# Fitting an antibody to a Caulobacter pentapeptide repeat protein

A surface that mixes aromatic rings, charged groups and exposed backbone poses a problem for an antibody. Covering the rings displaces water favorably, but any polar group buried along the way needs a new partner. This was the task set by a site on a pentapeptide repeat-containing protein from Caulobacter, whose sequence here may represent a single domain.

Target: MDAQITESQLLARYRRGERVFSNLDIVADGSDALESAVLDGVEMRGCCLAVSLRGTSLRRSGMRCNLKTCDFTGADLTGADFRDAALCATTFKGAKMEGARFAGAFFHSYSLADGETPDW

Starting antibody Fv: VH: EVQLVESGGGVVQPGGSLRLSCAASGFTFSDYEMSWIRQAPGKGLEWVSGIEGKGKRAYYRDSVKGRFTISRDNSRKTLYLQMNSLRAEDTAVYYCARILDTRDYDGGFDYWGQGTTVTVSS VL: DIVMTQTPLSLPVTPGEPASISCRSNQDLRRFGRDSQLEWYLQKPGQSPRLLIYKASDRFSGVPDRFSGSGAGTDFTLRISRVEAEDVGVYYCMQSYKGPRTFGQGTKVDIK

In silico complex, binder last:
Amino acid sequence: MDAQITESQLLARYRRGERVFSNLDIVADGSDALESAVLDGVEMRGCCLAVSLRGTSLRRSGMRCNLKTCDFTGADLTGADFRDAALCATTFKGAKMEGARFAGAFFHSYSLADGETPDW
Amino acid sequence: EVQLVESGGGVVQPGGSLRLSCAASGFTFSDYEMSWIRQAPGKGLEWVSGIEGKGKRAYYRDSVKGRFTISRDNSRKTLYLQMNSLRAEDTAVYYCARILDTRDYDGGFDYWGQGTTVTVSS
Amino acid sequence: DIVMTQTPLSLPVTPGEPASISCRSNQDLRRFGRDSQLEWYLQKPGQSPRLLIYKASDRFSGVPDRFSGSGAGTDFTLRISRVEAEDVGVYYCMQSYKGPRTFGQGTKVDIK
Repeated sequence: MDAQITESQLLARYRRGERVFSNLDIVADGSDALESAVLDGVEMRGCCLAVSLRGTSLRRSGMRCNLKTCDFTGADLTGADFRDAALCATTFKGAKMEGARFAGAFFHSYSLADGETPDW
Repeated sequence: EVQLVESGGGVVQPGGSLRLSCAASGFTFSDYEMSWIRQAPGKGLEWVSGIEGKGKRAYYRDSVKGRFTISRDNSRKTLYLQMNSLRAEDTAVYYCARILDTRDYDGGFDYWGQGTTVTVSS
Repeated sequence: DIVMTQTPLSLPVTPGEPASISCRSNQDLRRFGRDSQLEWYLQKPGQSPRLLIYKASDRFSGVPDRFSGSGAGTDFTLRISRVEAEDVGVYYCMQSYKGPRTFGQGTKVDIK
């Protein structure tokens, strides 16, 4: 079973300088601590996130992981890497996606092609 | 008890249309992605189309794209498949199925209906 | 599309004996280096398919423990430790790694 941390614990670790998070389940704790936070350059390796990232800065982040149920409304995803990510039940309304990569990301029975971005 | 009951199958000429329905009960319908899977006589299983829980996004196998439309009415707990420009190759039993969905897994079909038969022949 | 290949396509069995069915994919089915996105179904004569195994090895609710799944990545096996008469039907593997979901050709299990 993967170790579990909360959105508040993730933010605290990021602010202390951690950038690579491996094999963690990152869950909501009711604080919405990651909304509008800066998580630029974060790299999620084998993680499973179930949090709100509304307005969050994730520039050049590595998000090749399980993002099922995450809310990216208004997030800054410039240059972020979402290749092969699980995107079921996500939303990307108003997100900035310039330079973001989604090739192979999975949305139920559909896999995104090179150059394609979420339109949901 | 989860139940899925298909209806609307029949015999049609090539180029014809049919609308299939799937009545769902025993679960919160709007929480689940639903799919249609078909099985031609004496053949294996083939996924046809899927639609996510809120009905915002639908997906199709390439061979039916542009001819079939999946939809759902969450207030009536019913899944639909509108099939236009039918071809002989569309002849099959059509099953309605629910996605088994957990935090770590979004994959298999945990409950299936009994199927409804579509025959396209001249 | 991911191609799923089952062997054998026909498997005559004697009740009480073990049976094994192989499924191979042309791509690695492991999501994020974790569990393989592979399912097994049984379609009994005259019935719709029923889920037996998901994540390659997890038994679905109500499935007898004589059914087990194993393997990872590209090679998978469904095993029935002691076949019963009620196990007759067609077994399908399916990948759920990447859309469109695709099934193996099926393995017809029959009593000799």

All structures were predicted, and every effect on binding was computed from them rather than measured. Residues are numbered sequentially along each chain, not by an antibody convention. Each design was made from, and compared with, the best one so far, called the incumbent.

## Design 1

Heavy-chain R57->T + light-chain Y97->N was predicted to impair binding. In CDR-H2, the arginine had lain against target F107 and W120 and formed a salt bridge with D119, whereas the CDR-L3 tyrosine had no consistent contact. Threonine lacks arginine's reach and charge, but the variant could not be placed reliably, and neither mutation could be blamed alone.

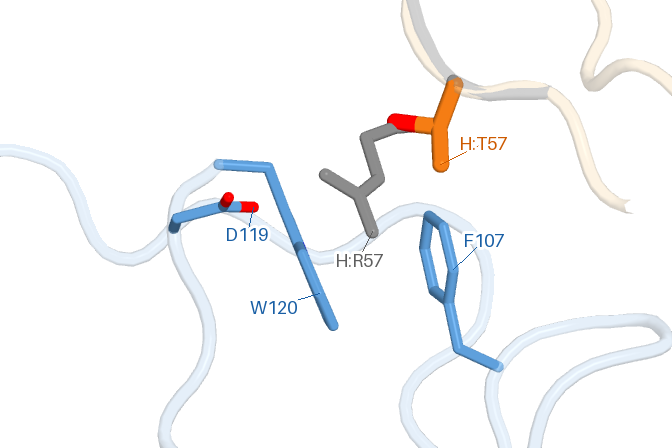
Heavy-chain R57->T is laid onto the earlier pose near target F107, D119 and W120, with the old side chain gray, the new one orange and target residues blue. Throughout, dashed lines are the polar contacts of just the one model drawn; only those that persist from model to model count as bonds in the text.

## Design 2

Heavy-chain D101->Y left predicted binding about the same. This CDR-H3 position traded a salt bridge with target K68 for contact with the target's H108 ring. The two interactions may have been of similar worth, and the starting design remained the incumbent.

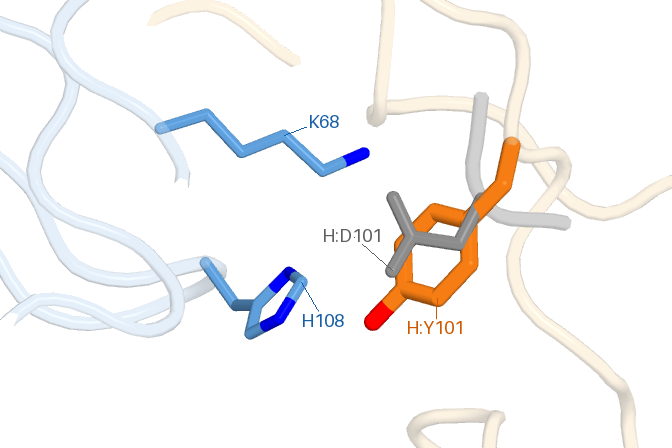
Heavy-chain D101->Y is shown with target K68 and H108.

## Design 3

Light-chain Y97->H made the antibody less likely to bind, by the model, and left no dependable pose. Contacts did not explain this, since the tyrosine had held none steadily. It may have supported the shape of CDR-L3, so its loss could also have contributed in design 1.

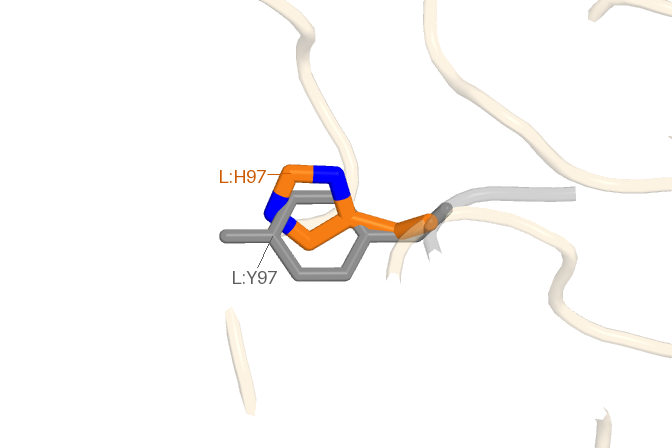
Light-chain Y97->H is shown, with no target residue close enough to draw.

## Design 4

With light-chain Q37->R + R101->F, the modelled interface improved greatly, and this design became the incumbent. In CDR-L1, the glutamine had made no steady contact, while the new arginine rested against target F106. In CDR-L3, a hydrogen bond to target S109 gave way to phenylalanine packing against that serine. Heavy-chain D104 also gained a backbone hydrogen bond to target N66, although heavy-chain R57 left target F107.

Arginine's long, flat-tipped side chain suits an aromatic face, and phenylalanine covers surface without burying a charge. Either or both could have produced the gain.

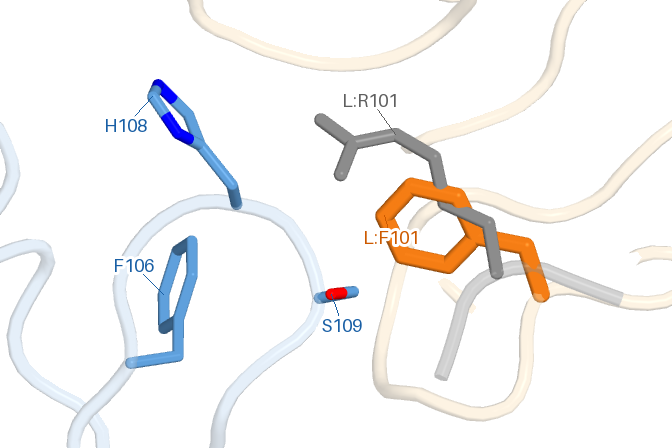
Light-chain R101->F is shown with target F106, H108 and S109.

## Design 5

Light-chain G99->N + F101->M was predicted to be harmless but no improvement, so the incumbent stayed. The glycine had only grazed target S109, whereas asparagine hydrogen-bonded to its backbone. Methionine preserved the packing against that serine, and heavy-chain Y59 and D101 gained contacts with target S109 and H108, respectively. An aromatic ring thus appeared dispensable at light-chain 101, at least alongside the asparagine.

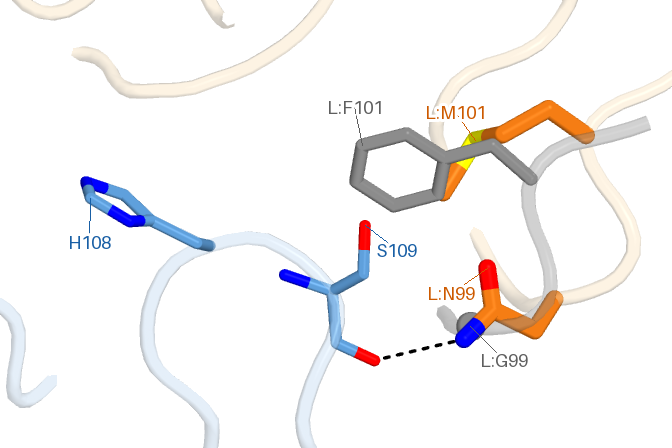
Light-chain G99->N + F101->M is shown with target H108 and S109.

## Design 6

Heavy-chain D106->P + light-chain F101->P was strongly disfavored by the calculation. The CDR-H3 aspartate had nestled against target C88 and H108, hydrogen-bonding to the histidine's side chain and backbone. Proline kept only the C88 contact, while the light-chain proline still touched target S109.

Despite gains elsewhere, heavy-chain Y105 lost its backbone hydrogen bond to target K68, and light-chain F32 parted from target A86. Lost polar bonds and proline's constraint on either loop were both plausible causes.

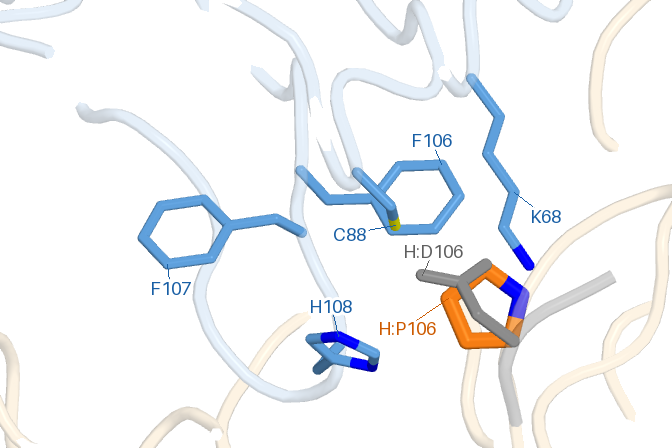
Heavy-chain D106->P is shown among target K68, C88, F106, F107 and H108.

## Design 7

Heavy-chain D106->L was predicted to be very harmful. Leucine still touched target C88 and H108 but could not reproduce the hydrogen bonds. Heavy-chain E52 gained contact with that histidine while heavy-chain I99 lost it, and the backbone bond from heavy-chain Y105 to target K68 disappeared again. This single mutation suggested that filling the space was not enough: the position needed a polar partner for target H108.

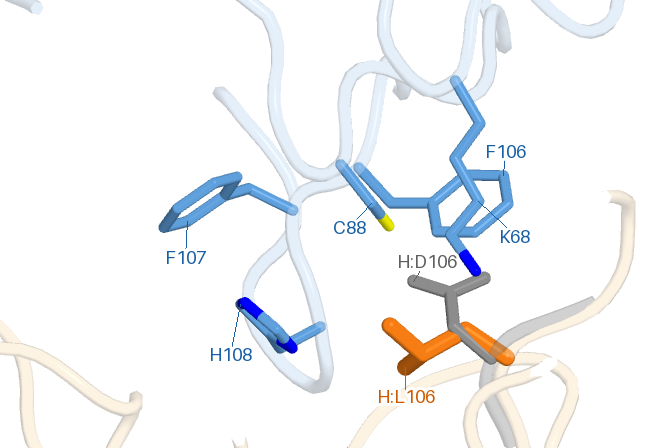
Heavy-chain D106->L is shown with target K68, C88 and H108.

## Design 8

Heavy-chain I99->V + D106->K made binding much less likely, by the model, and no convincing complex emerged. Both original CDR-H3 residues had contacted target H108. Valine shortened one side chain, while lysine replaced a compact hydrogen-bond acceptor with a long cation near target K68. The lysine was a reasonable suspect, but its effect was not isolated.

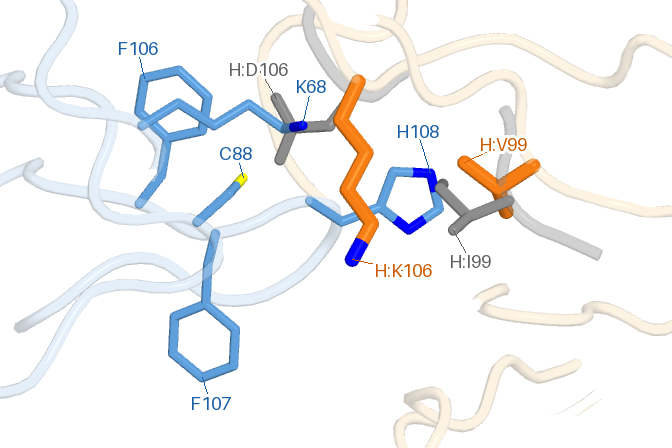
Heavy-chain I99->V + D106->K is shown with target K68, C88 and H108.

## Design 9

The modelled interface deteriorated with heavy-chain I99->D + D101->W. Aspartate hydrogen-bonded to target H108 where isoleucine had provided nonpolar contact. Tryptophan lay against target K68 and C88 but gave up the salt bridge, and heavy-chain R57 returned to target F107. Because an aromatic residue at heavy-chain 101 had been tolerated in design 2, burying a charge at 99 was a possible cause, though tryptophan's bulk could also have mattered.

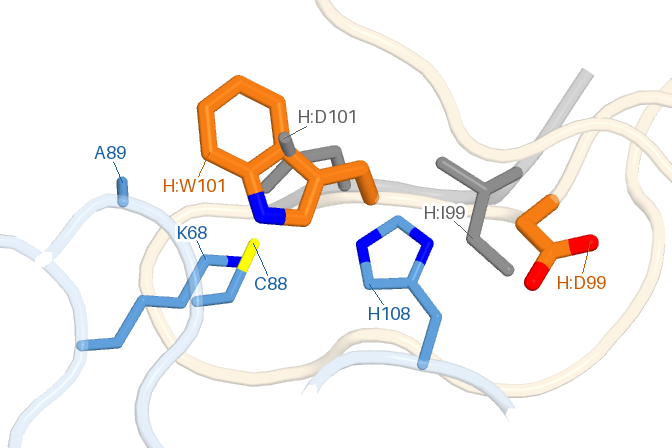
Heavy-chain I99->D + D101->W is shown with target K68, C88, A89 and H108.

## Design 10

Light-chain R31->D + F101->Y was predicted to impair binding severely, leaving the pose uncertain. In the incumbent, this CDR-L1 arginine formed a salt bridge with target D84, hydrogen-bonded to the backbone of D84 and G104, and leaned on F106. Aspartate would put like charges together and remove the hydrogen-bond donors. Tyrosine added a hydroxyl where phenylalanine had met target S109, so the charge reversal was not the only candidate.

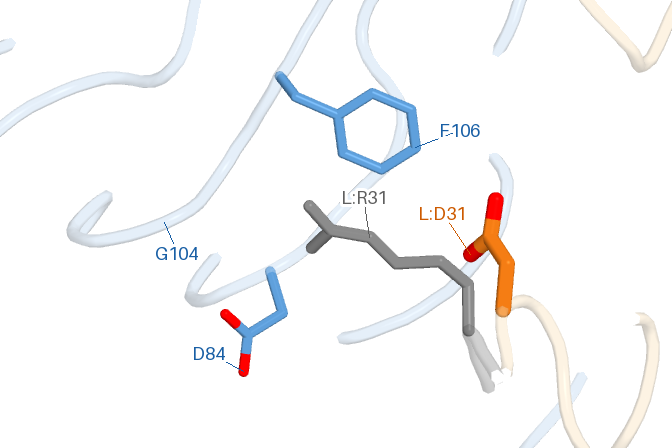
Light-chain R31->D is laid onto the earlier pose beside target D84, G104 and F106.

## Design 11

Heavy-chain L100->F made no appreciable difference to the calculation. Neither side chain at this CDR-H3 position held a lasting contact with the target, so the larger hydrophobic group apparently had nothing to cover. The incumbent was retained.

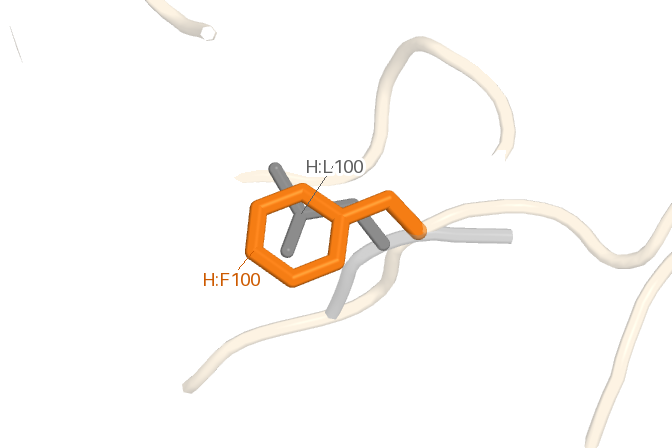
Heavy-chain L100->F is shown, with no target residue within drawing range.

## Design 12

Heavy-chain G55->I was predicted to improve binding greatly and was carried forward as the new incumbent. Glycine had offered no steady contact from CDR-H2, whereas isoleucine settled against target F107 and W120. Heavy-chain R57 regained target F107, and framework heavy-chain W47 met target S109, although heavy-chain D106 lost its bond to the backbone of target H108.

The gain belonged to this one mutation. Unlike the phenylalanine of design 11, the added hydrocarbon had aromatic rings within reach, and probably shielded them from water.

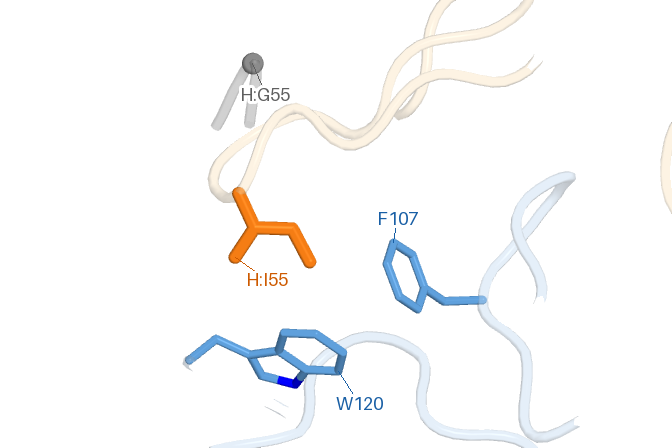
Heavy-chain G55->I is shown near target F107 and W120, with the old binder laid onto the new pose.

## Design 13

Heavy-chain T102->K + light-chain R34->H was neutral in the calculation and was not adopted. The CDR-H3 position bonded to target K68 through its own backbone, which lysine preserved. In CDR-L1, histidine kept arginine's hydrogen bond to the backbone of target G46. Both side chains can donate such a bond, which may explain the tolerance.

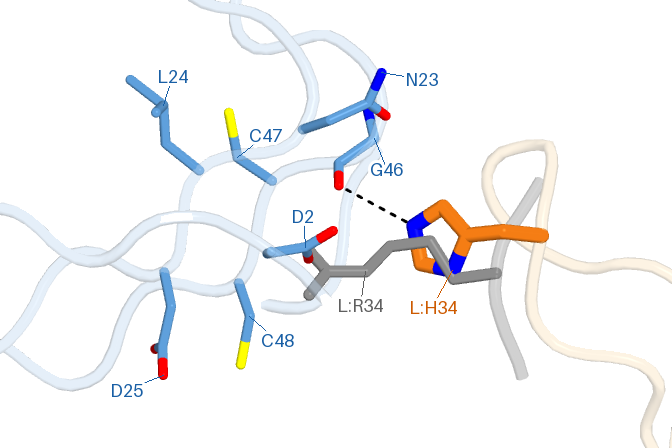
Light-chain R34->H is shown with target G46 and nearby D2, D25 and C47.

## Design 14

Light-chain R34->E was strongly disfavored by the calculation. The bond to target G46 vanished, and glutamate found no stable replacement. Bonds regained from heavy-chain D106 to the target H108 backbone and from light-chain R31 to the target D84 backbone did not compensate. Unlike arginine or histidine, charged glutamate cannot donate to a backbone carbonyl, and nearby target D25 may also have repelled it.

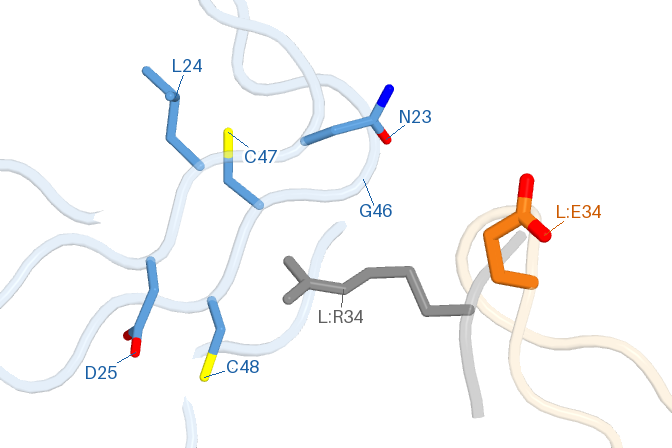
Light-chain R34->E is shown with target D25, G46 and C47.

## Design 15

With heavy-chain I99->N + T102->D, the modelled interface deteriorated sharply. Asparagine exchanged packing against target H108 for a hydrogen bond, and aspartate kept the backbone bond to target K68. Heavy-chain D104 lost its backbone bond to target N66, while heavy-chain Y59 and light-chain R31 gained contacts.

As in design 9, a polar residue at heavy-chain 99 accompanied a decline, hinting that nonpolar cover suited this side of the histidine. The extra acid in an already acidic loop could also have contributed.

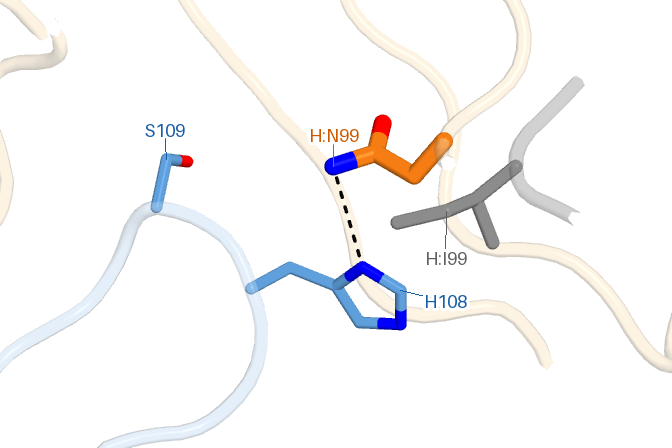
Heavy-chain I99->N is shown with target H108 and S109.

## Design 16

Heavy-chain E33->D + R103->F was predicted to be highly harmful. The CDR-H1 glutamate had touched target H108 and hydrogen-bonded to S109. The shorter aspartate stayed against H108 and bonded to it instead, leaving the serine. In CDR-H3, arginine had only brushed target V27 and K68, and phenylalanine brushed just K68. Glutamate's reach may have mattered, but so might an indirect role of the arginine in shaping its loop.

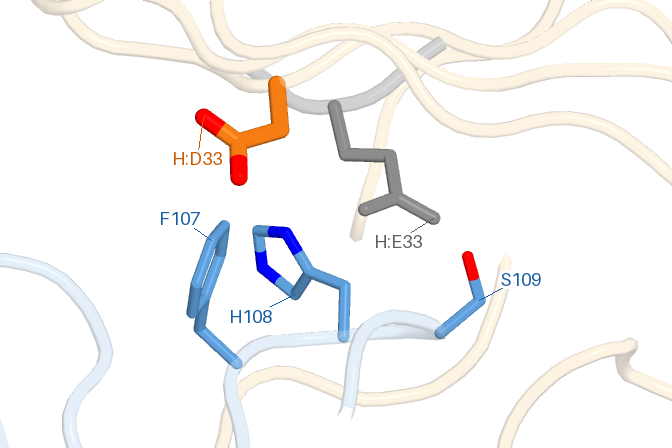
Heavy-chain E33->D is shown with target F107, H108 and S109.

## Design 17

Heavy-chain D106->N left the antibody about as likely to bind, by the model, and the incumbent stood. Asparagine kept the fit against target C88 and H108 and the hydrogen bond to the histidine, to which heavy-chain E33 now also bonded. Set beside leucine, proline and lysine, this suggested that compact shape and hydrogen bonding mattered more here than negative charge.

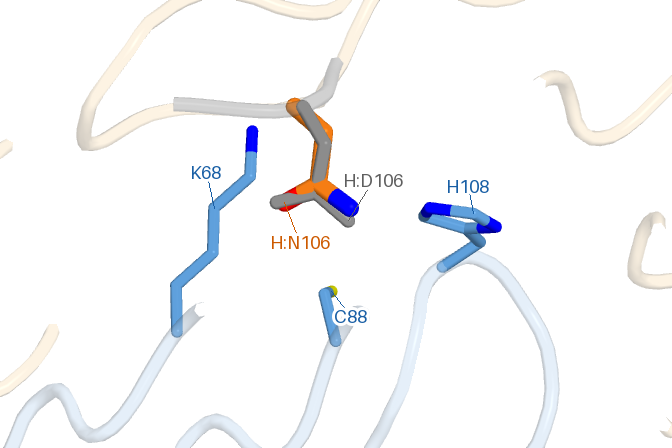
Heavy-chain D106->N is shown with target K68, C88 and H108.

## What the predictions favored

The best overall was design 12, which combined heavy-chain G55->I with light-chain Q37->R + R101->F. Its modelled interface was confident and far better than the starting one.

Final antibody Fv: VH: EVQLVESGGGVVQPGGSLRLSCAASGFTFSDYEMSWIRQAPGKGLEWVSGIEGKIKRAYYRDSVKGRFTISRDNSRKTLYLQMNSLRAEDTAVYYCARILDTRDYDGGFDYWGQGTTVTVSS VL: DIVMTQTPLSLPVTPGEPASISCRSNQDLRRFGRDSRLEWYLQKPGQSPRLLIYKASDRFSGVPDRFSGSGAGTDFTLRISRVEAEDVGVYYCMQSYKGPFTFGQGTKVDIK

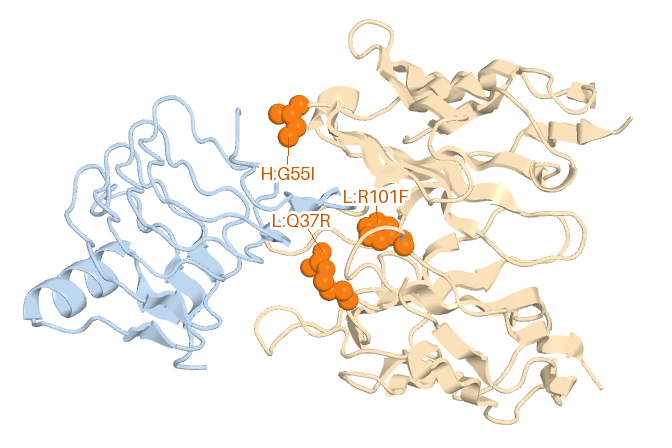
The final complex is shown with the target pale blue, the binder pale orange and side chains that differ from the start as orange spheres.

The predictions favored covering the target's aromatic residues. Heavy-chain I55 supplied hydrophobic bulk against target F107 and W120, beside heavy-chain R57, which also paired with target E116 and D119. Light-chain R31, F32 and R37 gathered around target F106, and light-chain 101 suited phenylalanine or methionine against target S109, though both were tested only with partner mutations.

Target H108 appeared to want both kinds of chemistry: a compact hydrogen-bonding residue, aspartate or asparagine, at heavy-chain 106, and probably nonpolar isoleucine at heavy-chain 99. Heavy-chain E33 reached the neighboring target S109. The target G46 backbone favored a donor at light-chain 34, while CDR-H3 held target N66 and K68 largely through its own backbone.

The clearest changes to avoid, by the calculation, were leucine at heavy-chain 106, glutamate at light-chain 34 and histidine in place of light-chain Y97, which mattered despite lacking steady contact. Paired mutations also cautioned against prolines in the contacting loops, polar residues at heavy-chain 99 and an acid at light-chain 31.